# Interface changes in a minibinder against CyaY

The target is the iron-sulfur cluster assembly protein CyaY from Gammaproteobacteria: MQYTSKLVGSKKRGVKRVQDSEFHELVDELFNRIEDGIDGLDQDVDVDASGGILTIEFADGTTAIISRQISNHEVWIAAKSGGYHLSLDENHTWICTATGEDLPALLSRVISVQAGAQITICN

The starting design is an 82-residue minibinder: SKKKTLREVIEEFKKLRSKEPDEEIRKKLSELIRKFEEMARLPGEDPNLLAKLFKVVLKVFKDNEKMAQEAIRIVMDTLKRN

The predicted pose of the binder on its target:
Amino acid sequence: MQYTSKLVGSKKRGVKRVQDSEFHELVDELFNRIEDGIDGLDQDVDVDASGGILTIEFADGTTAIISRQISNHEVWIAAKSGGYHLSLDENHTWICTATGEDLPALLSRVISVQAGAQITICN
Amino acid sequence: SKKKTLREVIEEFKKLRSKEPDEEIRKKLSELIRKFEEMARLPGEDPNLLAKLFKVVLKVFKDNEKMAQEAIRIVMDTLKRN
Repeated sequence: MQYTSKLVGSKKRGVKRVQDSEFHELVDELFNRIEDGIDGLDQDVDVDASGGILTIEFADGTTAIISRQISNHEVWIAAKSGGYHLSLDENHTWICTATGEDLPALLSRVISVQAGAQITICN
Repeated sequence: SKKKTLREVIEEFKKLRSKEPDEEIRKKLSELIRKFEEMARLPGEDPNLLAKLFKVVLKVFKDNEKMAQEAIRIVMDTLKRN
């Protein structure tokens, strides 16, 4: 049952919610791309997509986690090598704001560290 | 230094809990703090600590995406200061 509320701030939040929906679609597309890249590897690297996050399991028992941060429209990576933030630029390219790396460069580096092998993905 | 940084993360969550009016959220924050304190007491360094902290947050707040995202932000911001 929905009760009706007409608030001045609702229009601004409604516009933000539409933008949040687009952010979620873009992240879902990103996660599919990452899953495909990992599934294509010869190395023993597994990925699970559950609850809107990606969990990457490596042969040495370590993990990396990729999650979304709705409030600032970022994707966050927690890996053995460190924590990283990715944002969309004007061309819908995911860029790590701290290092300037795009997603293929960053993720290839992160996965290579934990897999113990030079790996290129999502290129 | 990772143990020192994890203890700083714990203190940030204690501050958040002290300001939190919702009893159910305070209970979840207490659970999170307890789990993080257990990890802080383990000997040695954990090279995968950040990912493990994320896993704990996501489990504790599995039914509250907004709080899970806020907690992850606190973990990341605090550990990033290294």

The site lies mainly on the target's β-strands, where I53, I65, W76 and A78 offer hydrophobic surface alongside the polar T63 and H85. The binder meets it with helix 3, the preceding loop and helix 4. All structures and binding outcomes here are computed, not measured. Each mutant is made from, and compared with, the best design so far, called the incumbent. Residues belong to the binder unless identified as the target's.

## 1. L50→M/F54→H/K55→V/I72→V

L50→M/F54→H/K55→V/I72→V is expected to give a far poorer binder than the starting design. Beforehand, L50 and F54 rest on target A78, F54 and K55 on target I65, and I72 on target W76. The mutant cannot be placed reliably, so its contacts are unknown. A polar histidine and shorter valines may cover this hydrophobic surface poorly.

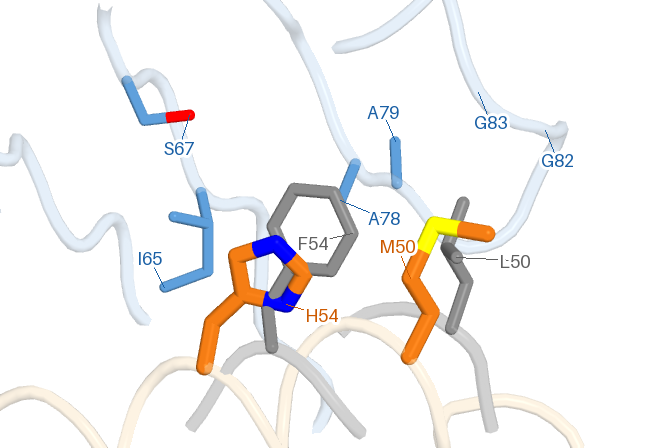
F54→H and L50→M near target I65 and A78, with old side chains gray, new ones orange and target residues blue. Dashes in these pictures mark polar contacts in a single prediction; the text counts only contacts that most of the models share.

## 2. A51→Q/E65→L

With A51→Q/E65→L, the complex is predicted to be much less stable. In the incumbent, A51 of helix 3 grazes target T63, I65 and A78, while E65 of helix 4 grazes target I70. No dependable binding mode emerges for the mutant. Glutamine may need more room than position 51 offers, although the leucine could also be responsible.

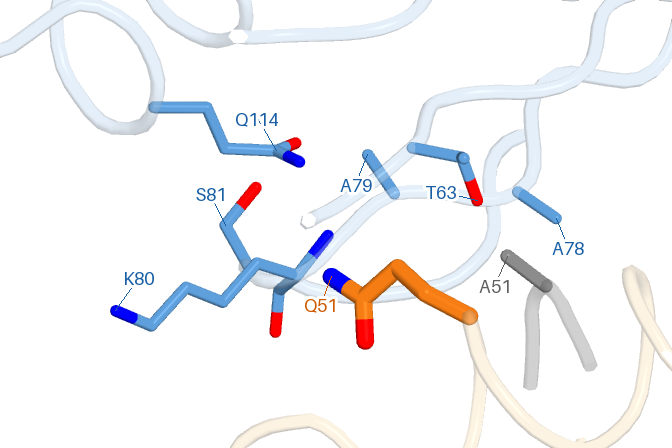
A51→Q beside target T63, A78 and K80.

## 3. L50→V/R73→W

Against the incumbent, L50→V/R73→W is predicted to weaken binding greatly. L50 originally contacts target A78, and R73 lies against target W76; the mutant's placement is uncertain. Valine is shorter than leucine and less suited to a helix, while a rigid indole may not fit where flexible arginine does.

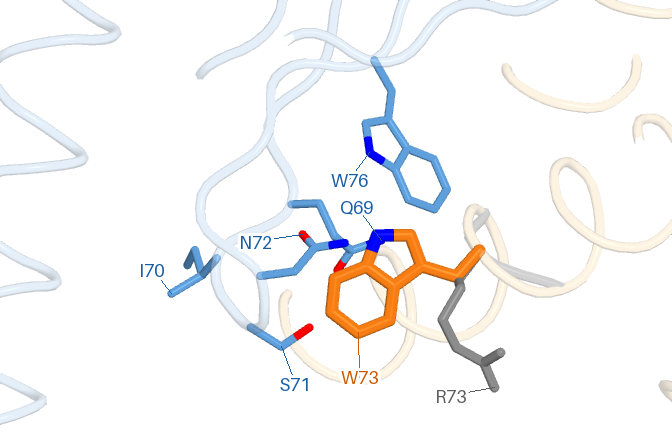
R73→W, laid onto the incumbent's pose, near target Q69, S71 and W76.

## 4. L58→A/K80→E

L58→A/K80→E is predicted to make a far better binder, and this mutant becomes the incumbent. In helix 3, A58 keeps the leucine's contact with target I53. In helix 4, E80 packs against and hydrogen-bonds to target H85, as the lysine did. Elsewhere, A51 settles onto target T63, while K55 leaves that residue and forms a salt bridge with target E57.

Alanine may let helix 3 seat more favorably, and a carboxylate may suit the histidine better than an amine does. Neither change is tested alone.

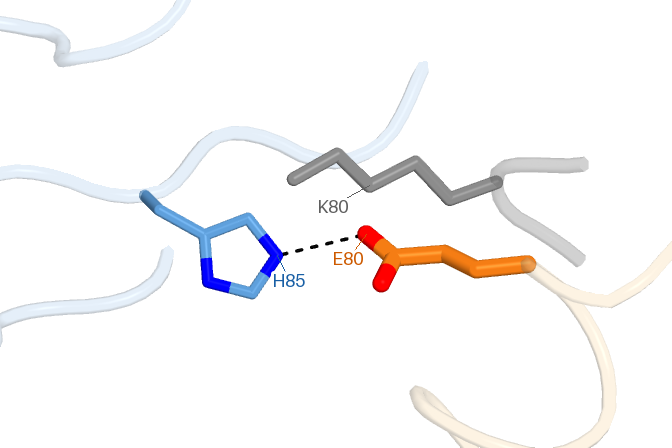
K80→E next to target H85.

## 5. L50→V/F54→D/M76→I/E80→H

If the binder acquires L50→V/F54→D/M76→I/E80→H, the complex is expected to be far less stable. The incumbent's L50 and F54 cover target A78, M76 spans target W76, G83 and H85, and E80 hydrogen-bonds to that histidine. The mutant has no well-defined pose. Burying aspartate against target I65 and A78 would plausibly be costly, and the other changes may add to the loss.

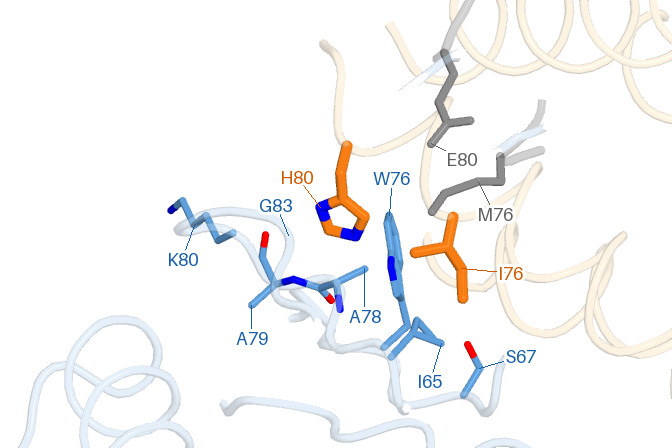
M76→I and E80→H with target W76, A78 and G83.

## 6. A51→R/K55→L/A58→G/E65→D

A51→R/K55→L/A58→G/E65→D is predicted to leave a much poorer binder. Before the changes, A51 contacts target T63 and A78, K55 pairs with target E57, A58 meets target I53, and E65 meets target G51. New contacts cannot be assigned with confidence. Leucine cannot form the salt bridge, arginine may crowd the interface, and glycine may loosen helix 3.

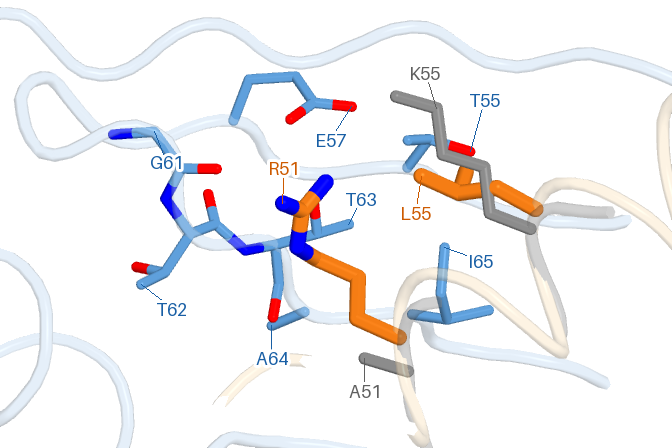
A51→R and K55→L, superimposed on the incumbent's pose, near target T55, E57 and T63.

## 7. F54→L/M76→F

F54→L/M76→F is predicted to improve binding, and both changes are carried forward. L54 retains contact with target I65 but gives up target A78. F76 keeps the methionine's contacts with target W76, G83 and H85 and extends to target I77 and A78. N48 also gains contact with target K80, and K55 with target T63. The ring on helix 4 appears to cover surface vacated by helix 3, so the changes may be complementary.

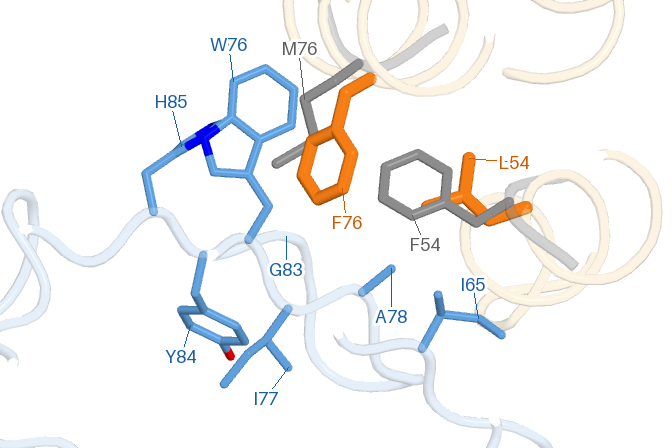
M76→F and F54→L among target I65, W76, I77 and A78.

## 8. N48→R/Q69→K

With N48→R/Q69→K, the modelled complex is much less stable. In the incumbent, loop residue N48 hydrogen-bonds to the backbone of target T63, and binder Q69 in helix 4 to that of target I70. The mutant finds no convincing placement. Long, positively charged side chains may be unable to reproduce the geometry of these neutral amides.

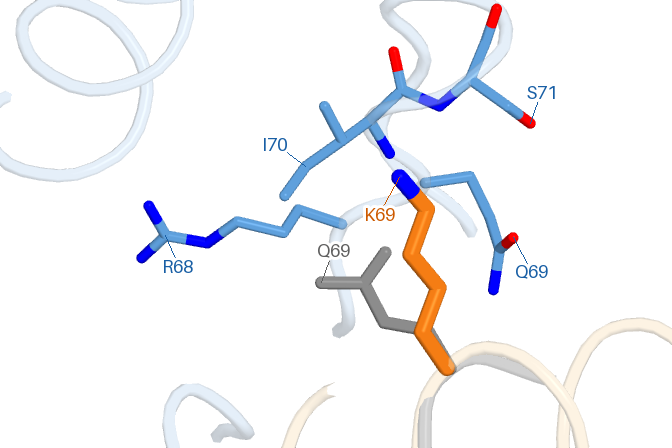
Binder Q69→K, overlaid on the incumbent's pose, beside target R68, Q69 and I70.

## 9. L50→Y/E80→M

Against the incumbent, L50→Y/E80→M is predicted to bind far less well. Y50 loses the leucine's packing against target A78 and only brushes target I65. M80 rests on target G83, abandoning the glutamate's hydrogen bond to target H85. The pose shifts: P47 and N48 leave target K80, and A51 trades target T63 for target I65. Both tyrosine's bulk and the missing hydrogen bond could contribute.

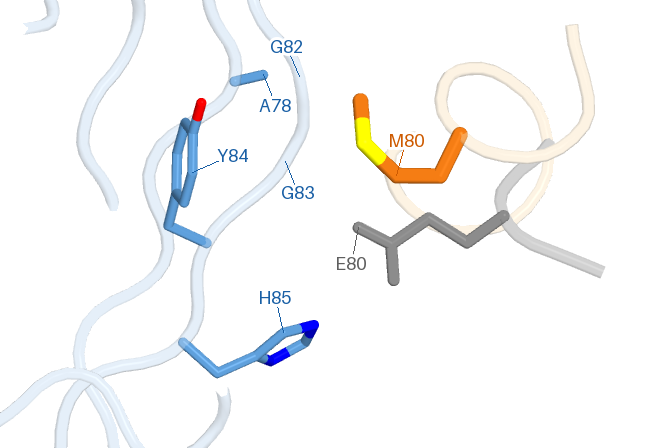
E80→M near target G83 and H85.

## 10. L54→Y/R73→F/F76→L/E80→W

L54→Y/R73→F/F76→L/E80→W is predicted to yield a much poorer binder. The incumbent's L54 and F76 supply hydrophobic packing, while R73 hydrogen-bonds to target Q69 and S71, and E80 to target H85. No reliable arrangement is obtained for the mutant. Phenylalanine cannot replace arginine's hydrogen bonds, and the new rings may be difficult to accommodate together.

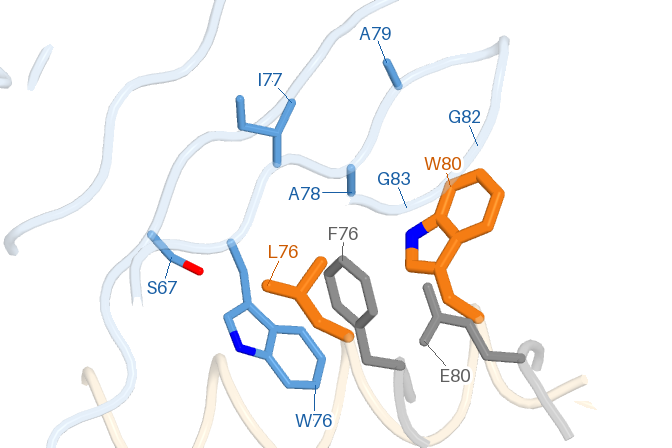
F76→L and E80→W with target W76, A78 and G83.

## 11. A51→G/I72→T/R73→M/F76→L

Given A51→G/I72→T/R73→M/F76→L, the complex is expected to lose much of its stability. Beforehand, A51 and F76 share target A78, I72 contacts target I53, and R73 lies along target W76. The mutant's contacts remain unresolved. Every new side chain is smaller, which suggests thinner packing, and methionine lacks the group through which R73 hydrogen-bonds.

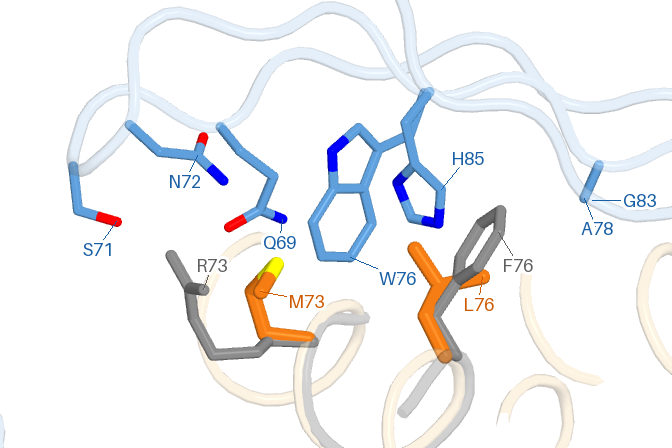
F76→L and R73→M, mapped onto the incumbent's pose, near target S71, W76 and H85.

## 12. K55→T/E80→I

K55→T/E80→I is predicted to reduce affinity sharply. K55's salt bridge to target E57 disappears, and T55 only skims target T55, T63 and I65. E80's hydrogen bond to target H85 also goes, leaving I80 in marginal contact with target G83. These polar pairings appear important, although β-branched replacements may also destabilize the helices.

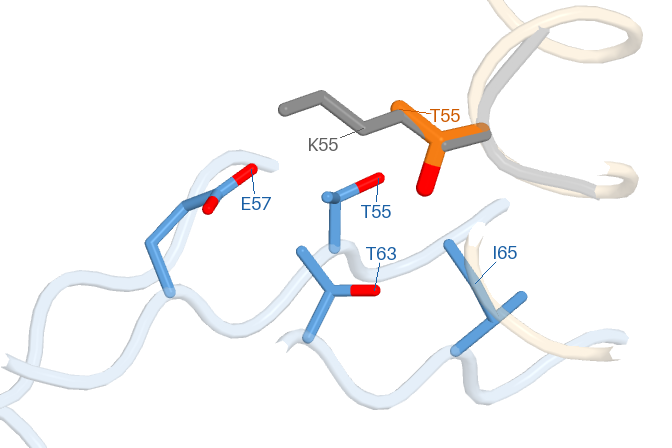
Binder K55→T facing target T55, E57, T63 and I65.

## 13. L54→W/Q69→W

L54→W/Q69→W is expected to produce a far weaker binder. In the incumbent, L54 touches target I65, while binder Q69 lies against target R68 and I70 and makes backbone-mediated hydrogen bonds there. The mutant's orientation on the target is uncertain. Tryptophan may be too large at either position, even though position 54 accepts phenylalanine.

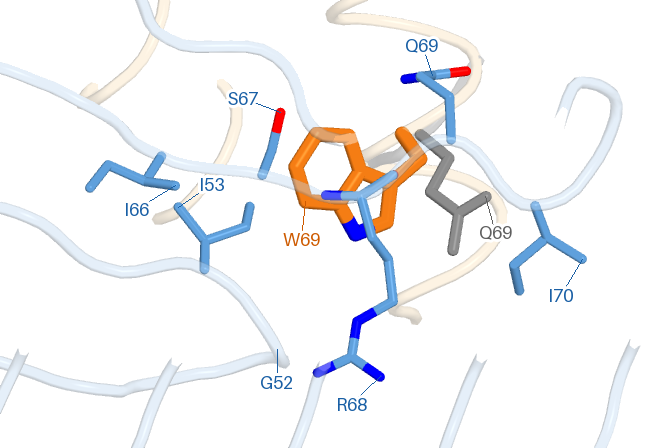
Binder Q69→W, laid onto the incumbent's pose, beside target R68, Q69 and I70.

## 14. L50→N/A58→I

With L50→N/A58→I, the computed complex is far less stable. N50 exchanges packing against target A78 for a hydrogen bond to the backbone of target A79. I58 keeps target I53 and also reaches target I65. However, K55 loses target T63, and binder Q69 loses its hydrogen bond to target I70. The new contacts apparently fail to compensate, perhaps because asparagine is costly to desolvate or isoleucine displaces helix 3.

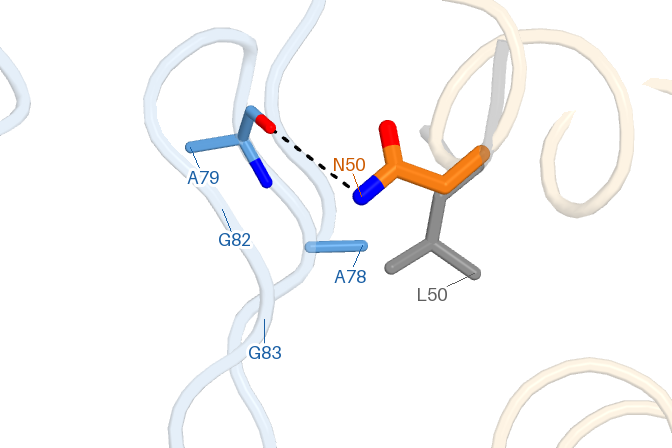
L50→N near target A78 and A79.

## 15. K52→H/L54→F/F76→M/L79→Y

Against the incumbent, K52→H/L54→F/F76→M/L79→Y is predicted to bind better, and all four changes are kept. F54 adds target W76 and A78 to its contact with target I65, while M76 withdraws from target I77 and A78. K52 and L79 had no consistent contacts; H52 now grazes target T63, and Y79 target G82 and G83. K55 moves from target T63 to target I65, and the binder loop releases target K80.

Because positions 54 and 76 revert, this design differs from mutant 4 only by K52→H/L79→Y. That pair therefore appears beneficial, although its faint contacts do not explain why.

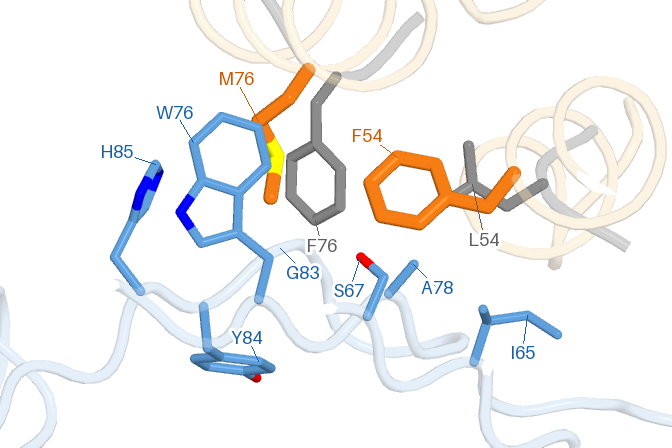
F76→M and L54→F among target I65, W76, A78 and H85.

## 16. N48→R/A58→L

If the binder acquires N48→R/A58→L, the complex is predicted to be much less stable. R48 still touches target T62 but loses the asparagine's packing and hydrogen bond with target T63. L58 contacts target I53, as alanine did. Meanwhile, A51 loses target T63, F54 loses target W76, and K55's salt bridge breaks. The losses at A51 and K55 reverse gains seen in mutant 4, implicating leucine without excluding an effect of arginine.

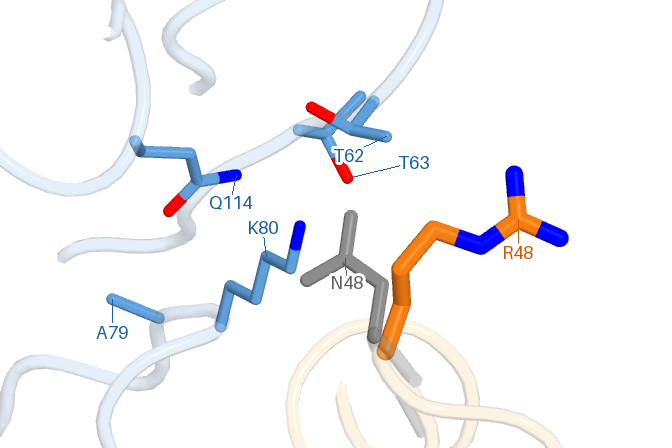
N48→R beside target T62, T63 and K80.

## The overall best design

Mutant 15 ranks highest, with a confidently modelled interface and far better predicted binding than the start. It carries K52→H/L58→A/L79→Y/K80→E.

Its sequence is: SKKKTLREVIEEFKKLRSKEPDEEIRKKLSELIRKFEEMARLPGEDPNLLAHLFKVVAKVFKDNEKMAQEAIRIVMDTYERN

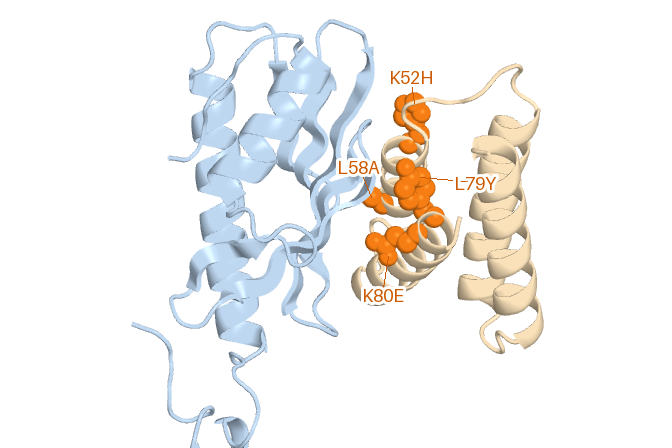
The whole final complex, with the target pale blue, the binder pale orange and side chains that differ from the start as orange spheres.

## What the predictions favor against CyaY

The predictions favor a hydrophobic center, with L50, F54, I72 and M76 covering target I65, W76 and A78. Positions 54 and 76 work as either phenylalanine with methionine or leucine with phenylalanine. Alanine is favored at 51 and 58, where helix 3 approaches the strands, and H52 with Y79 appears helpful at the margins.

Around this center, the favored polar groups have specific partners: the amides of N48 and binder Q69 meet the target backbone, K55 pairs with target E57, and E80 hydrogen-bonds to target H85. R73 lays its long side chain against target W76.

Features to avoid, by these predictions, include polar or oversized residues at 50 and 54, bulky residues or glycine at 51 and 58, positive charges in place of the amides, and loss of the pairings at 55 and 80. Every mutant combines several changes, so these preferences for individual positions remain inferences.